Client: This site sets a helix rich in small side chains beside polar loops studded with arginines. How does one small binder suit both kinds of chemistry? The target is a bacterial flavin reductase like domain-containing protein.

Target sequence: MEYFNVPYATYLEETLSILADPGLLLVTAGPDSKPNAMTIGWGTIGIIWSKPLFIVLVRPSRYTYKLLEDSDSFTVCVPSETLYDAVHFCGTHSGRDYNKFRKCDLSLLPSGRVSAPGIARCPVIYECQVVHTNDVIPANLTAEIRASAYPRGDFHRIYYGEIVTVQALPNAAELLAR

Starting minibinder: SKRDVFKRRYANYRLRIINIVFYDPYDGKPPYWVVVVLATPKAGGESEIVALVYDKNDDGEFELTEIN

Predicted complex (target, then binder):
């Protein structure tokens, strides 16, 4: 089956449900044509600046943070259940130490509109162009969030990714049903 | 011990755990737990948020190392 474009809101409910558990796969371009994937569990989709955005957060300690210094795009790939072991692996291992694509038997999907590739077999893929970034400001956090999320710092950078296209498999709804 | 420090510091507080989070940093640093506690003075007054950080000791058990 081939991917086709869908409106950005088509799979919003499924995407946000899977973001909460077990997470989504954030993919970036890397040096020597070696992309990286990391698991994300925090993010949002909305409208800012009259643009549909996928807003994601990356800690400075993650390899993806360094890769995003040299690239202005990413994809967010929504896994079906057959990929949940890969989601767990990408959430607990660094791309500095592993070729996560080889270890998890993941295949790249060239993206149509951005430099970062997608992951083949993911039923839905958001192709995102970074239009803004900012850092979490410690003084602006509530005490509870600062204590729970940032007891040793490592405050996230927030990446505002304009959703320039969404690619979906024809049977994405069936594949994402839980 | 940090456990004894915590007990003395908050002896006159009611304590409620409001969050427990596990962190496994990817930069080669060891994993740790964070326990977030709401501490309310028994005598009245403003509550405060306390983060208790637990690191693994030489015996492989998690012990309290920071009170933030």
């Amino acid at each position: 089956m081939e991917y086709f474009n869908v409106p950005y809101a088509t799979y919003l409910e499924e995407t946000l449900s899977i973001l909460a558990d077990p997470g989504l796969l954030l993919v970036t371009a890397g040096p020597d044509s070696k992309p990286n994937a990391m698991t994300i569990g925090w993010g949002t989709i909305g409208i800012i600046w009259s643009k549909p955005l996928f807003i994601v957060l990356v800690r400075p300690s993650r390899y993806t943070y360094k890769l995003l210094e040299d690239s202005d795009s990413f994809t967010v790939c929504v896994p079906s259940e057959t990929l949940y072991d890969a989601v767990h692996f990408c959430g607990t291992h660094s791309g500095r130490d592993y070729n996560k694509f080889r270890k998890c038997d993941l295949s790249l999907l060239p993206s149509g509109r951005v430099s970062a590739p997608g992951i083949a077999r993911c039923p839905v893929i958001y192709e995102c162009q970074v239009v803004h970034t900012n850092d979490v400001i410690p003084a602006n956090l509530t005490a509870e969030i600062r204590a729970s999320a940032y007891p040793r710092g490592d405050f996230h950078r927030i990446y505002y990714g304009e959703i320039v296209t969404v690619q979906a498999l024809p049977n994405a709804a069936e594949l994402l049903a839980r | 011990s940090k456990r004894d420090v915590f007990k003395r510091r908050y002896a006159n507080y009611r304590l409620r755990i409001i969050n427990i989070v596990f962190y496994d940093p990817y930069d080669g640093k060891p994993p740790y737990w964070v326990v977030v506690v709401l501490a309310t003075p028994k005598a009245g007054g403003e509550s405060e948020i306390v983060a208790l950080v637990y690191d693994k000791n030489d015996d492989g058990e998690f012990e309290l190392t920071e009170i933030n």

Consultant: It starts with its strands against the target's helix around A147 and the nearby P151 and R152, while a binder loop reaches target R62 and T92. All structures and changes in binding here are computed, not measured.

Client: Each round makes substitutions in the running best binder. What does Y26H/V53I do?

Consultant: The pair is predicted to stabilize the complex and becomes the running best. In the loop, histidine keeps tyrosine's hydrogen bond to the target's G91 backbone and adds bonds to R62 and the H93 backbone. On the third strand, the larger isoleucine packs against target P151 and R152, which valine only grazes. Either could be responsible.

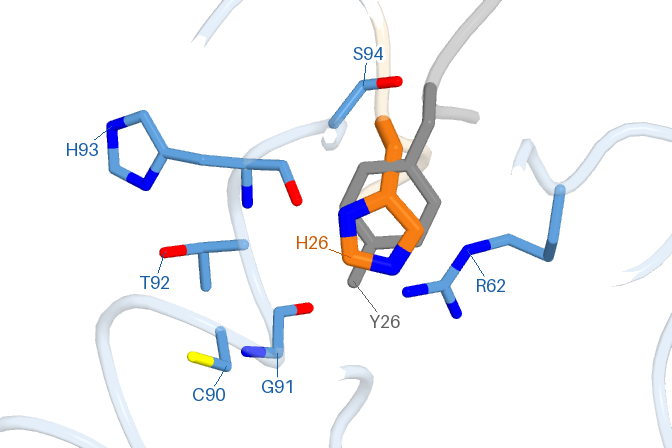
Y26H is shown near target R62, G91 and H93, with the old side chain gray, the new one orange and target residues blue. These views use one predicted model apiece and draw its polar contacts as dashes; the text follows the consensus of the predictions, so the two can differ.

Client: What about P25Q, in the same loop?

Consultant: Predicted affinity rises sharply, and Q25 is kept. Proline has no lasting target contact, and glutamine only brushes target T92 and H93. Binder D27 gains packing on target S94, while H26 loses its bond to R62. These contacts hardly explain so large a gain; removing proline may let the loop settle differently.

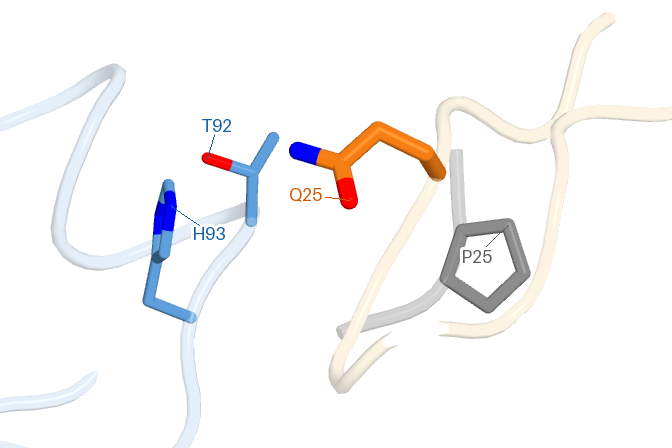
P25Q is shown near target T92 and H93, with the old binder laid onto the new pose.

Client: And D24L/D27T/D55L?

Consultant: Predicted affinity falls steeply, with no reliable pose, so the running best stands. Beforehand, binder D24 rests on target T92, while D27 and D55 form salt bridges with target R96 and R152. Losing those charge pairs is a plausible cause, but the three effects cannot be separated.

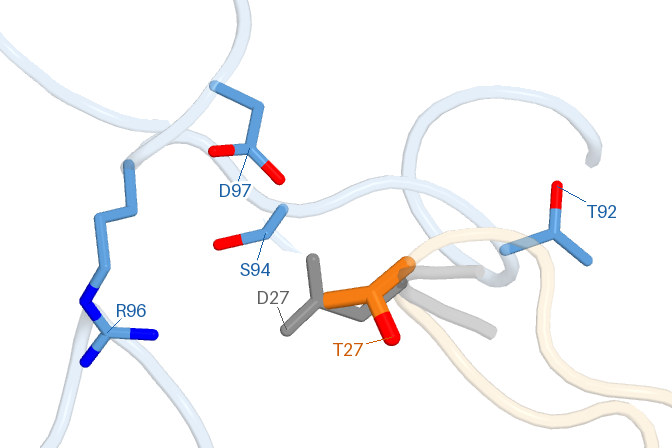
D27T is shown with target T92, S94, R96 and D97.

Client: How does Y23H fare, on the first strand?

Consultant: Predicted affinity holds about level, and it is not adopted. Histidine preserves tyrosine's hydrogen bond to the target's S148 backbone and adds packing on A149 and P151, but binder D27 loses a backbone bond to target T92. Either ring seems to serve.

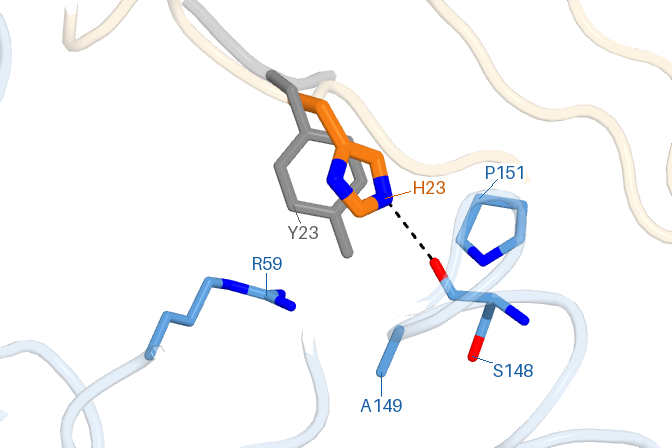
Y23H is shown with target S148, A149 and P151.

Client: What does D24Q do?

Consultant: It leaves predicted affinity essentially unchanged and is set aside. Both side chains lie against target T92, which suggests this loop position does not need a charge.

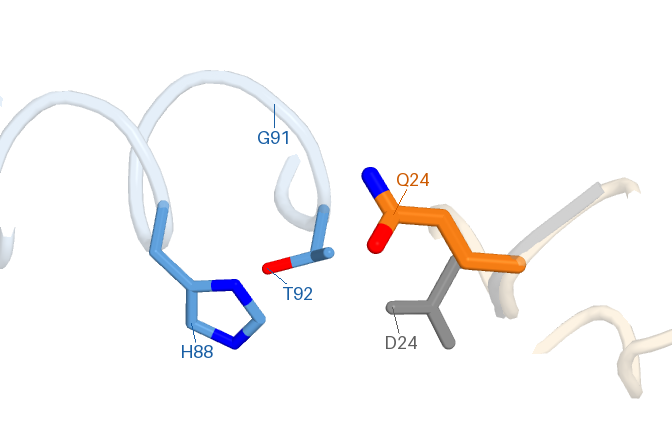
D24Q is shown with target H88, G91 and T92.

Client: What about D27Y/Y32F/A51V?

Consultant: The trio is predicted to destabilize the complex greatly and is dropped. Tyrosine at 27 hydrogen-bonds to target R62 but gives up the R96 salt bridge, and binder H26 loses packing on R62 and T92. On the strands, F32 only skims the target and V51 meets target A147 as alanine does. The disturbed loop is a suspect, though nothing isolates it.

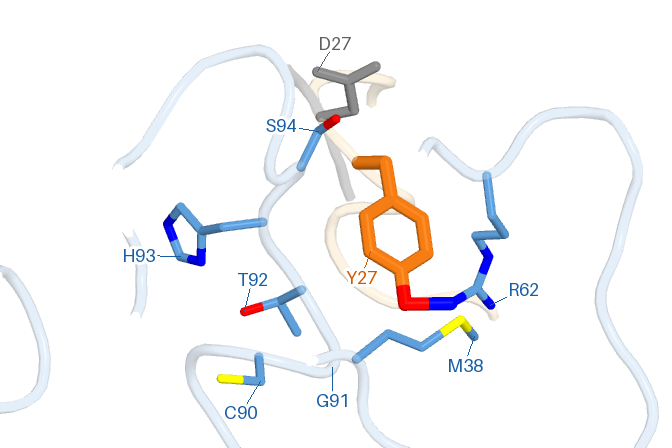
D27Y is shown with target R62, G91, H93 and S94.

Client: And D55W, on the third strand?

Consultant: Predicted affinity falls, so D55 stays. Tryptophan packs against target R152 in place of aspartate's salt bridge. Aromatic rings can pair well with arginine, but here the negative charge appears more valuable.

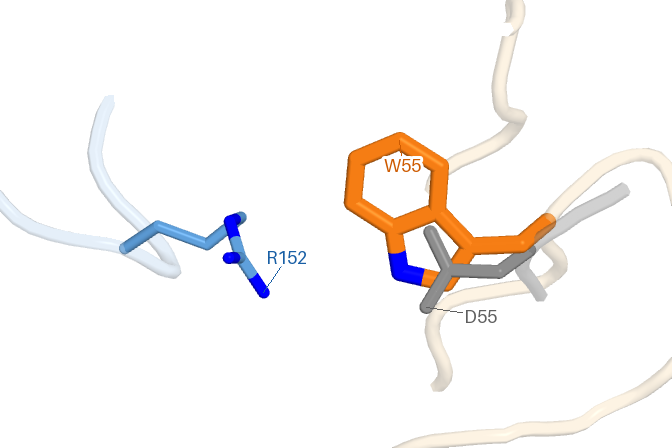
D55W is shown beside target R152.

Client: What happens with E66I, on the fourth strand?

Consultant: It is predicted to destabilize the complex and is discarded. Glutamate both packs on target R152 and forms a salt bridge with it, whereas the shorter, uncharged isoleucine scarcely reaches it.

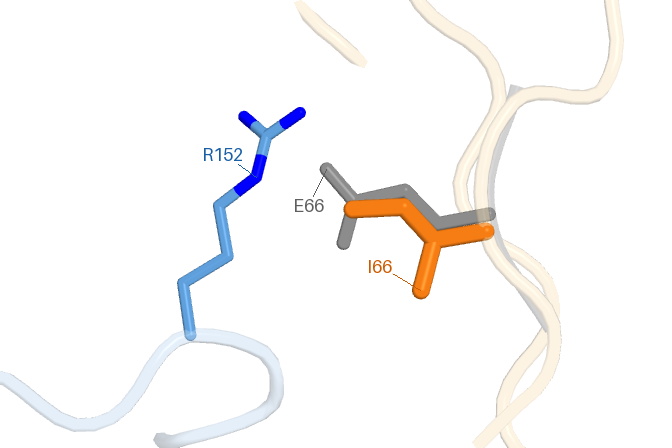
E66I is shown beside target R152.

Client: How about H26E/I53E?

Consultant: Predicted affinity drops heavily, and the pair is not kept. The pose is too uncertain to assign new contacts. Binder H26 had packed on target R62 and T92, and I53 on P151 and R152. Nearby arginines apparently do not guarantee that an acid fits, perhaps because these positions need packing.

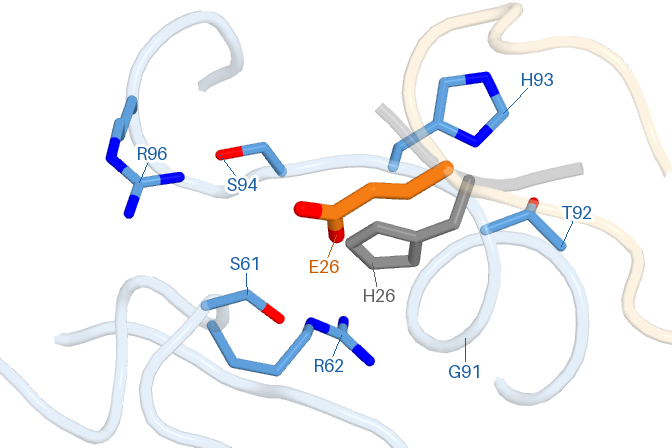
H26E is shown with target R62, T92 and neighboring loop residues.

Client: And D24Y/N68M?

Consultant: This pair is predicted to destabilize the complex severely and is left behind. Tyrosine still meets target T92, but binder D27 loses its backbone bond to T92 and its packing on S94. At the binder's C-terminus, methionine touches target P151 without asparagine's hydrogen bond to that backbone. Loop crowding or the missing bond could be responsible.

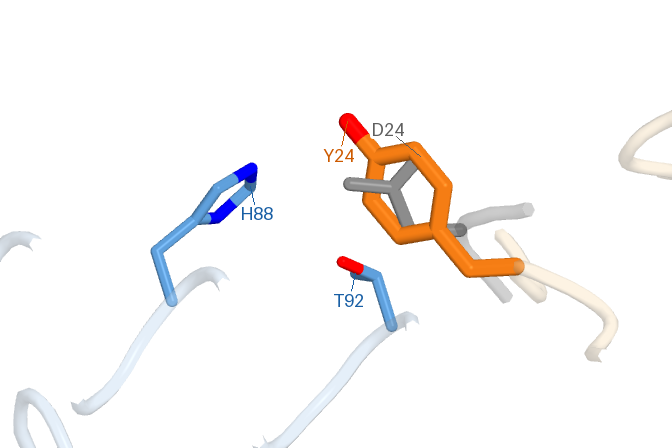
D24Y is shown with target H88 and T92.

Client: What does Y23H/K29I give?

Consultant: Predicted affinity rises, and both enter the running best. H23 keeps the bond to the target's S148 backbone and packs on A149. In the loop, I29 brushes target S61, where lysine has no stable contact. Binder D27 loses its T92 backbone bond, but gains a salt bridge with target R62 and escapes the like charge of target D97. Since Y23H alone is neutral, K29I probably matters, alone or in combination, perhaps by repositioning the loop.

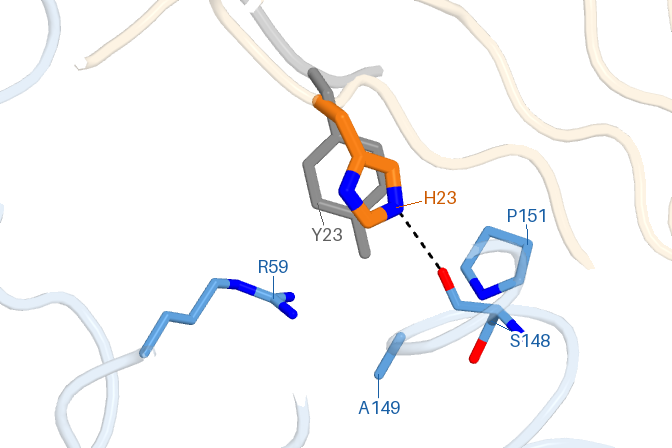
Y23H is shown with target R59, S148, A149 and P151.

Client: And I49V/Y54F/N68K?

Consultant: Together they are predicted to stabilize the complex, and all are carried forward. Valine retains isoleucine's packing on target A143, and neither residue at 54 engages the target steadily. Lysine hydrogen-bonds to the target's P151 backbone, which asparagine by now hardly touches. That bond is an appealing explanation, though it is not tested separately.

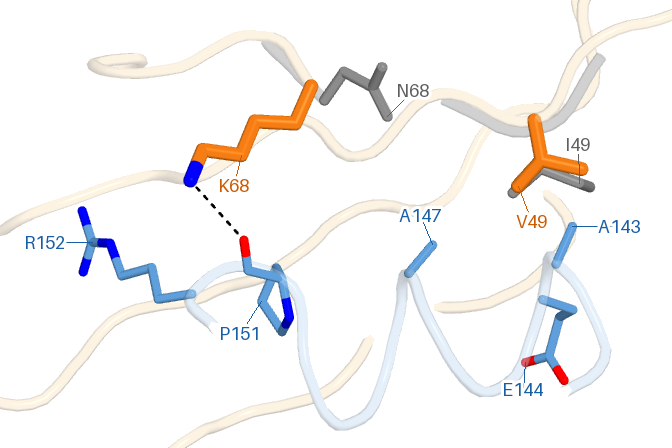
I49V and N68K are shown with target A143, A147 and P151.

Client: What about D27N/Y32D?

Consultant: Predicted affinity falls sharply, no trustworthy pose emerges, and the running best remains. Binder D27 had bridged target R62 and R96 and hydrogen-bonded to S94 and the Y63 backbone; asparagine has its shape but lacks its charge. Y32D also removes a ring lying on target R152, so either loss may count.

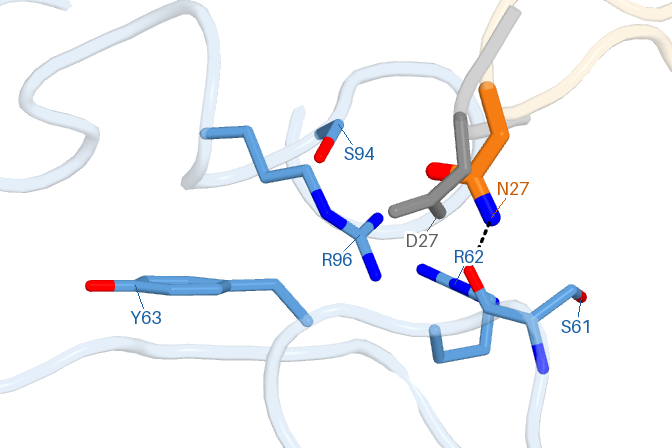
D27N is shown with target R62, Y63, S94 and R96.

Client: How does Q25L/Y32W do?

Consultant: It is predicted to destabilize the complex and is not retained. Tryptophan covers target P151 as well as R152, but leucine gives up glutamine's packing on T92 and only grazes R62. Binder D24, H26 and D27 each lose some packing too, which may outweigh the larger ring.

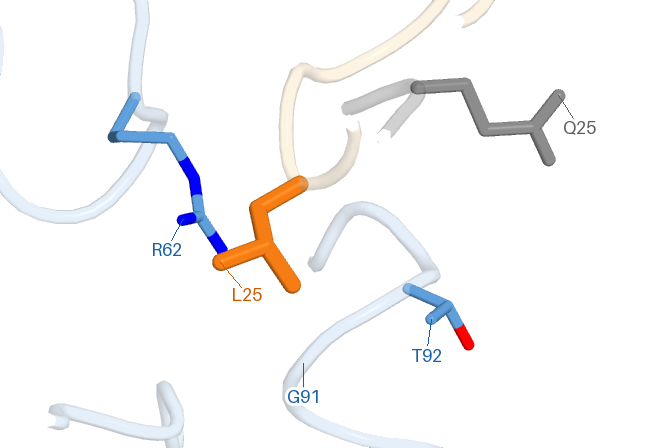
Q25L is shown near target R62, G91 and T92, with the old binder laid onto the new pose.

Client: And E66K?

Consultant: Predicted affinity falls, so E66 stays. The salt bridge to target R152 disappears, and lysine finds no steady partner. Together with E66I, this suggests the position needs its negative charge.

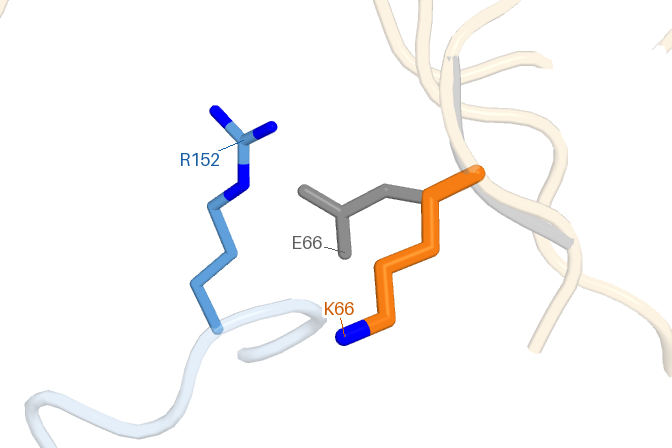
E66K is shown beside target R152.

Client: What does A51E do, on the third strand?

Consultant: It is predicted to destabilize the complex strongly and is rejected. Glutamate keeps alanine's contact with target A147 and reaches P151, as do binder H23, Y32 and V34. Despite the added contact, a carboxylate against this nonpolar patch probably sheds water without gaining a charged partner.

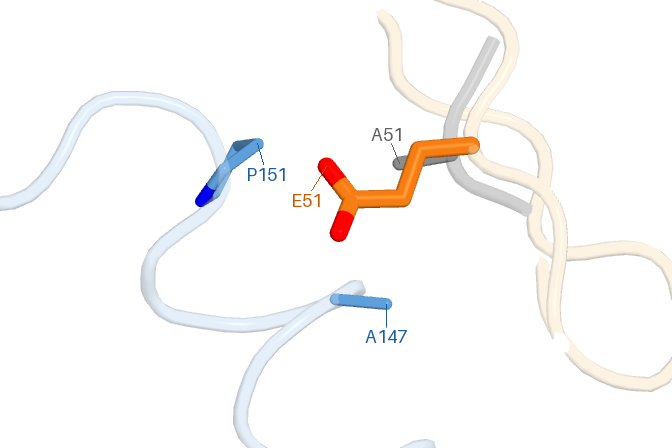
A51E is shown with target A147 and P151.

Client: What about I18V/H23E/Y32F?

Consultant: Predicted affinity declines, and none is kept. Valine still packs on target E144. Glutamate gains a salt bridge with target R59 but loses histidine's S148 backbone bond and A149 packing, while phenylalanine loosens the contact with R152. The new bridge does not appear to repay the combined losses.

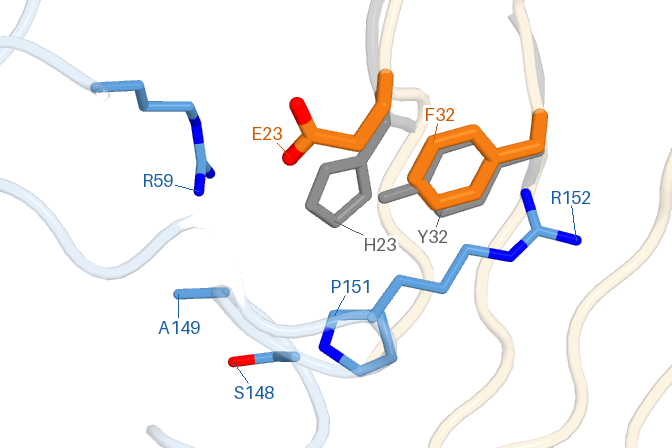
H23E and Y32F are shown with target R59, S148, A149, P151 and R152.

Client: And I29Y/Y32R?

Consultant: Predicted affinity falls a long way, with no dependable pose, and the pair is dropped. Binder I29 had lightly touched target S61, and Y32 had packed on R152. Arginine might repel R152, or tyrosine might crowd the loop; both are conjecture.

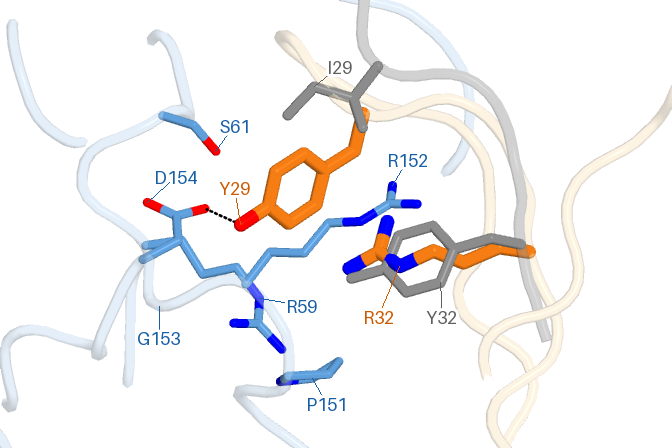
I29Y and Y32R are shown with target S61, P151 and R152.

Client: Which design comes out best?

Consultant: The one carrying Y23H/P25Q/Y26H/K29I/I49V/V53I/Y54F/N68K. Its predicted affinity is far above the starting design's, and its interface is modelled with confidence.

Final minibinder: SKRDVFKRRYANYRLRIINIVFHDQHDGIPPYWVVVVLATPKAGGESEVVALIFDKNDDGEFELTEIK

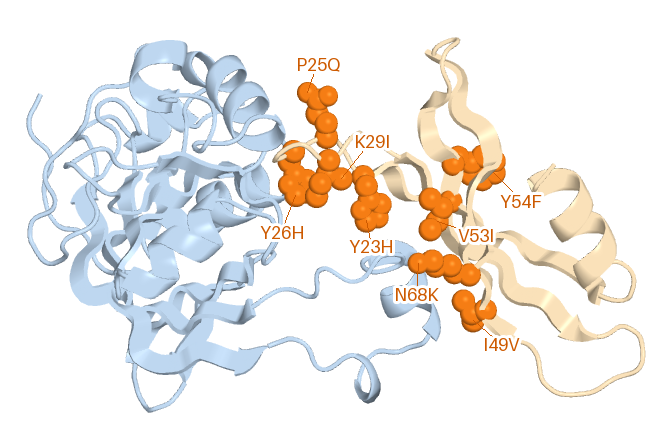
The final complex is shown with the target pale blue, the binder pale orange and side chains that differ from the start as orange spheres.

Client: So what does this target want from a binder?

Consultant: The predictions favor well-placed acids: binder D55 and E66 against target R152 and, on less direct evidence, D27 between R62 and R96. They favor nonpolar side chains on the strands, with V36, V49 and a small A51 along the target's helix and I53 over P151. Binder H23 and K68 supply hydrogen bonds to the target backbone, and Y32 lays a ring on R152. In the loop, glutamine is strongly preferred to proline at 25, alongside H26 and I29.

The predictions argue against removing the acids at 55 or 66 or placing glutamate at 51. Replacing D27 or Y32, or putting leucine or tyrosine at 24, also looks risky, though those substitutions appear only in combinations.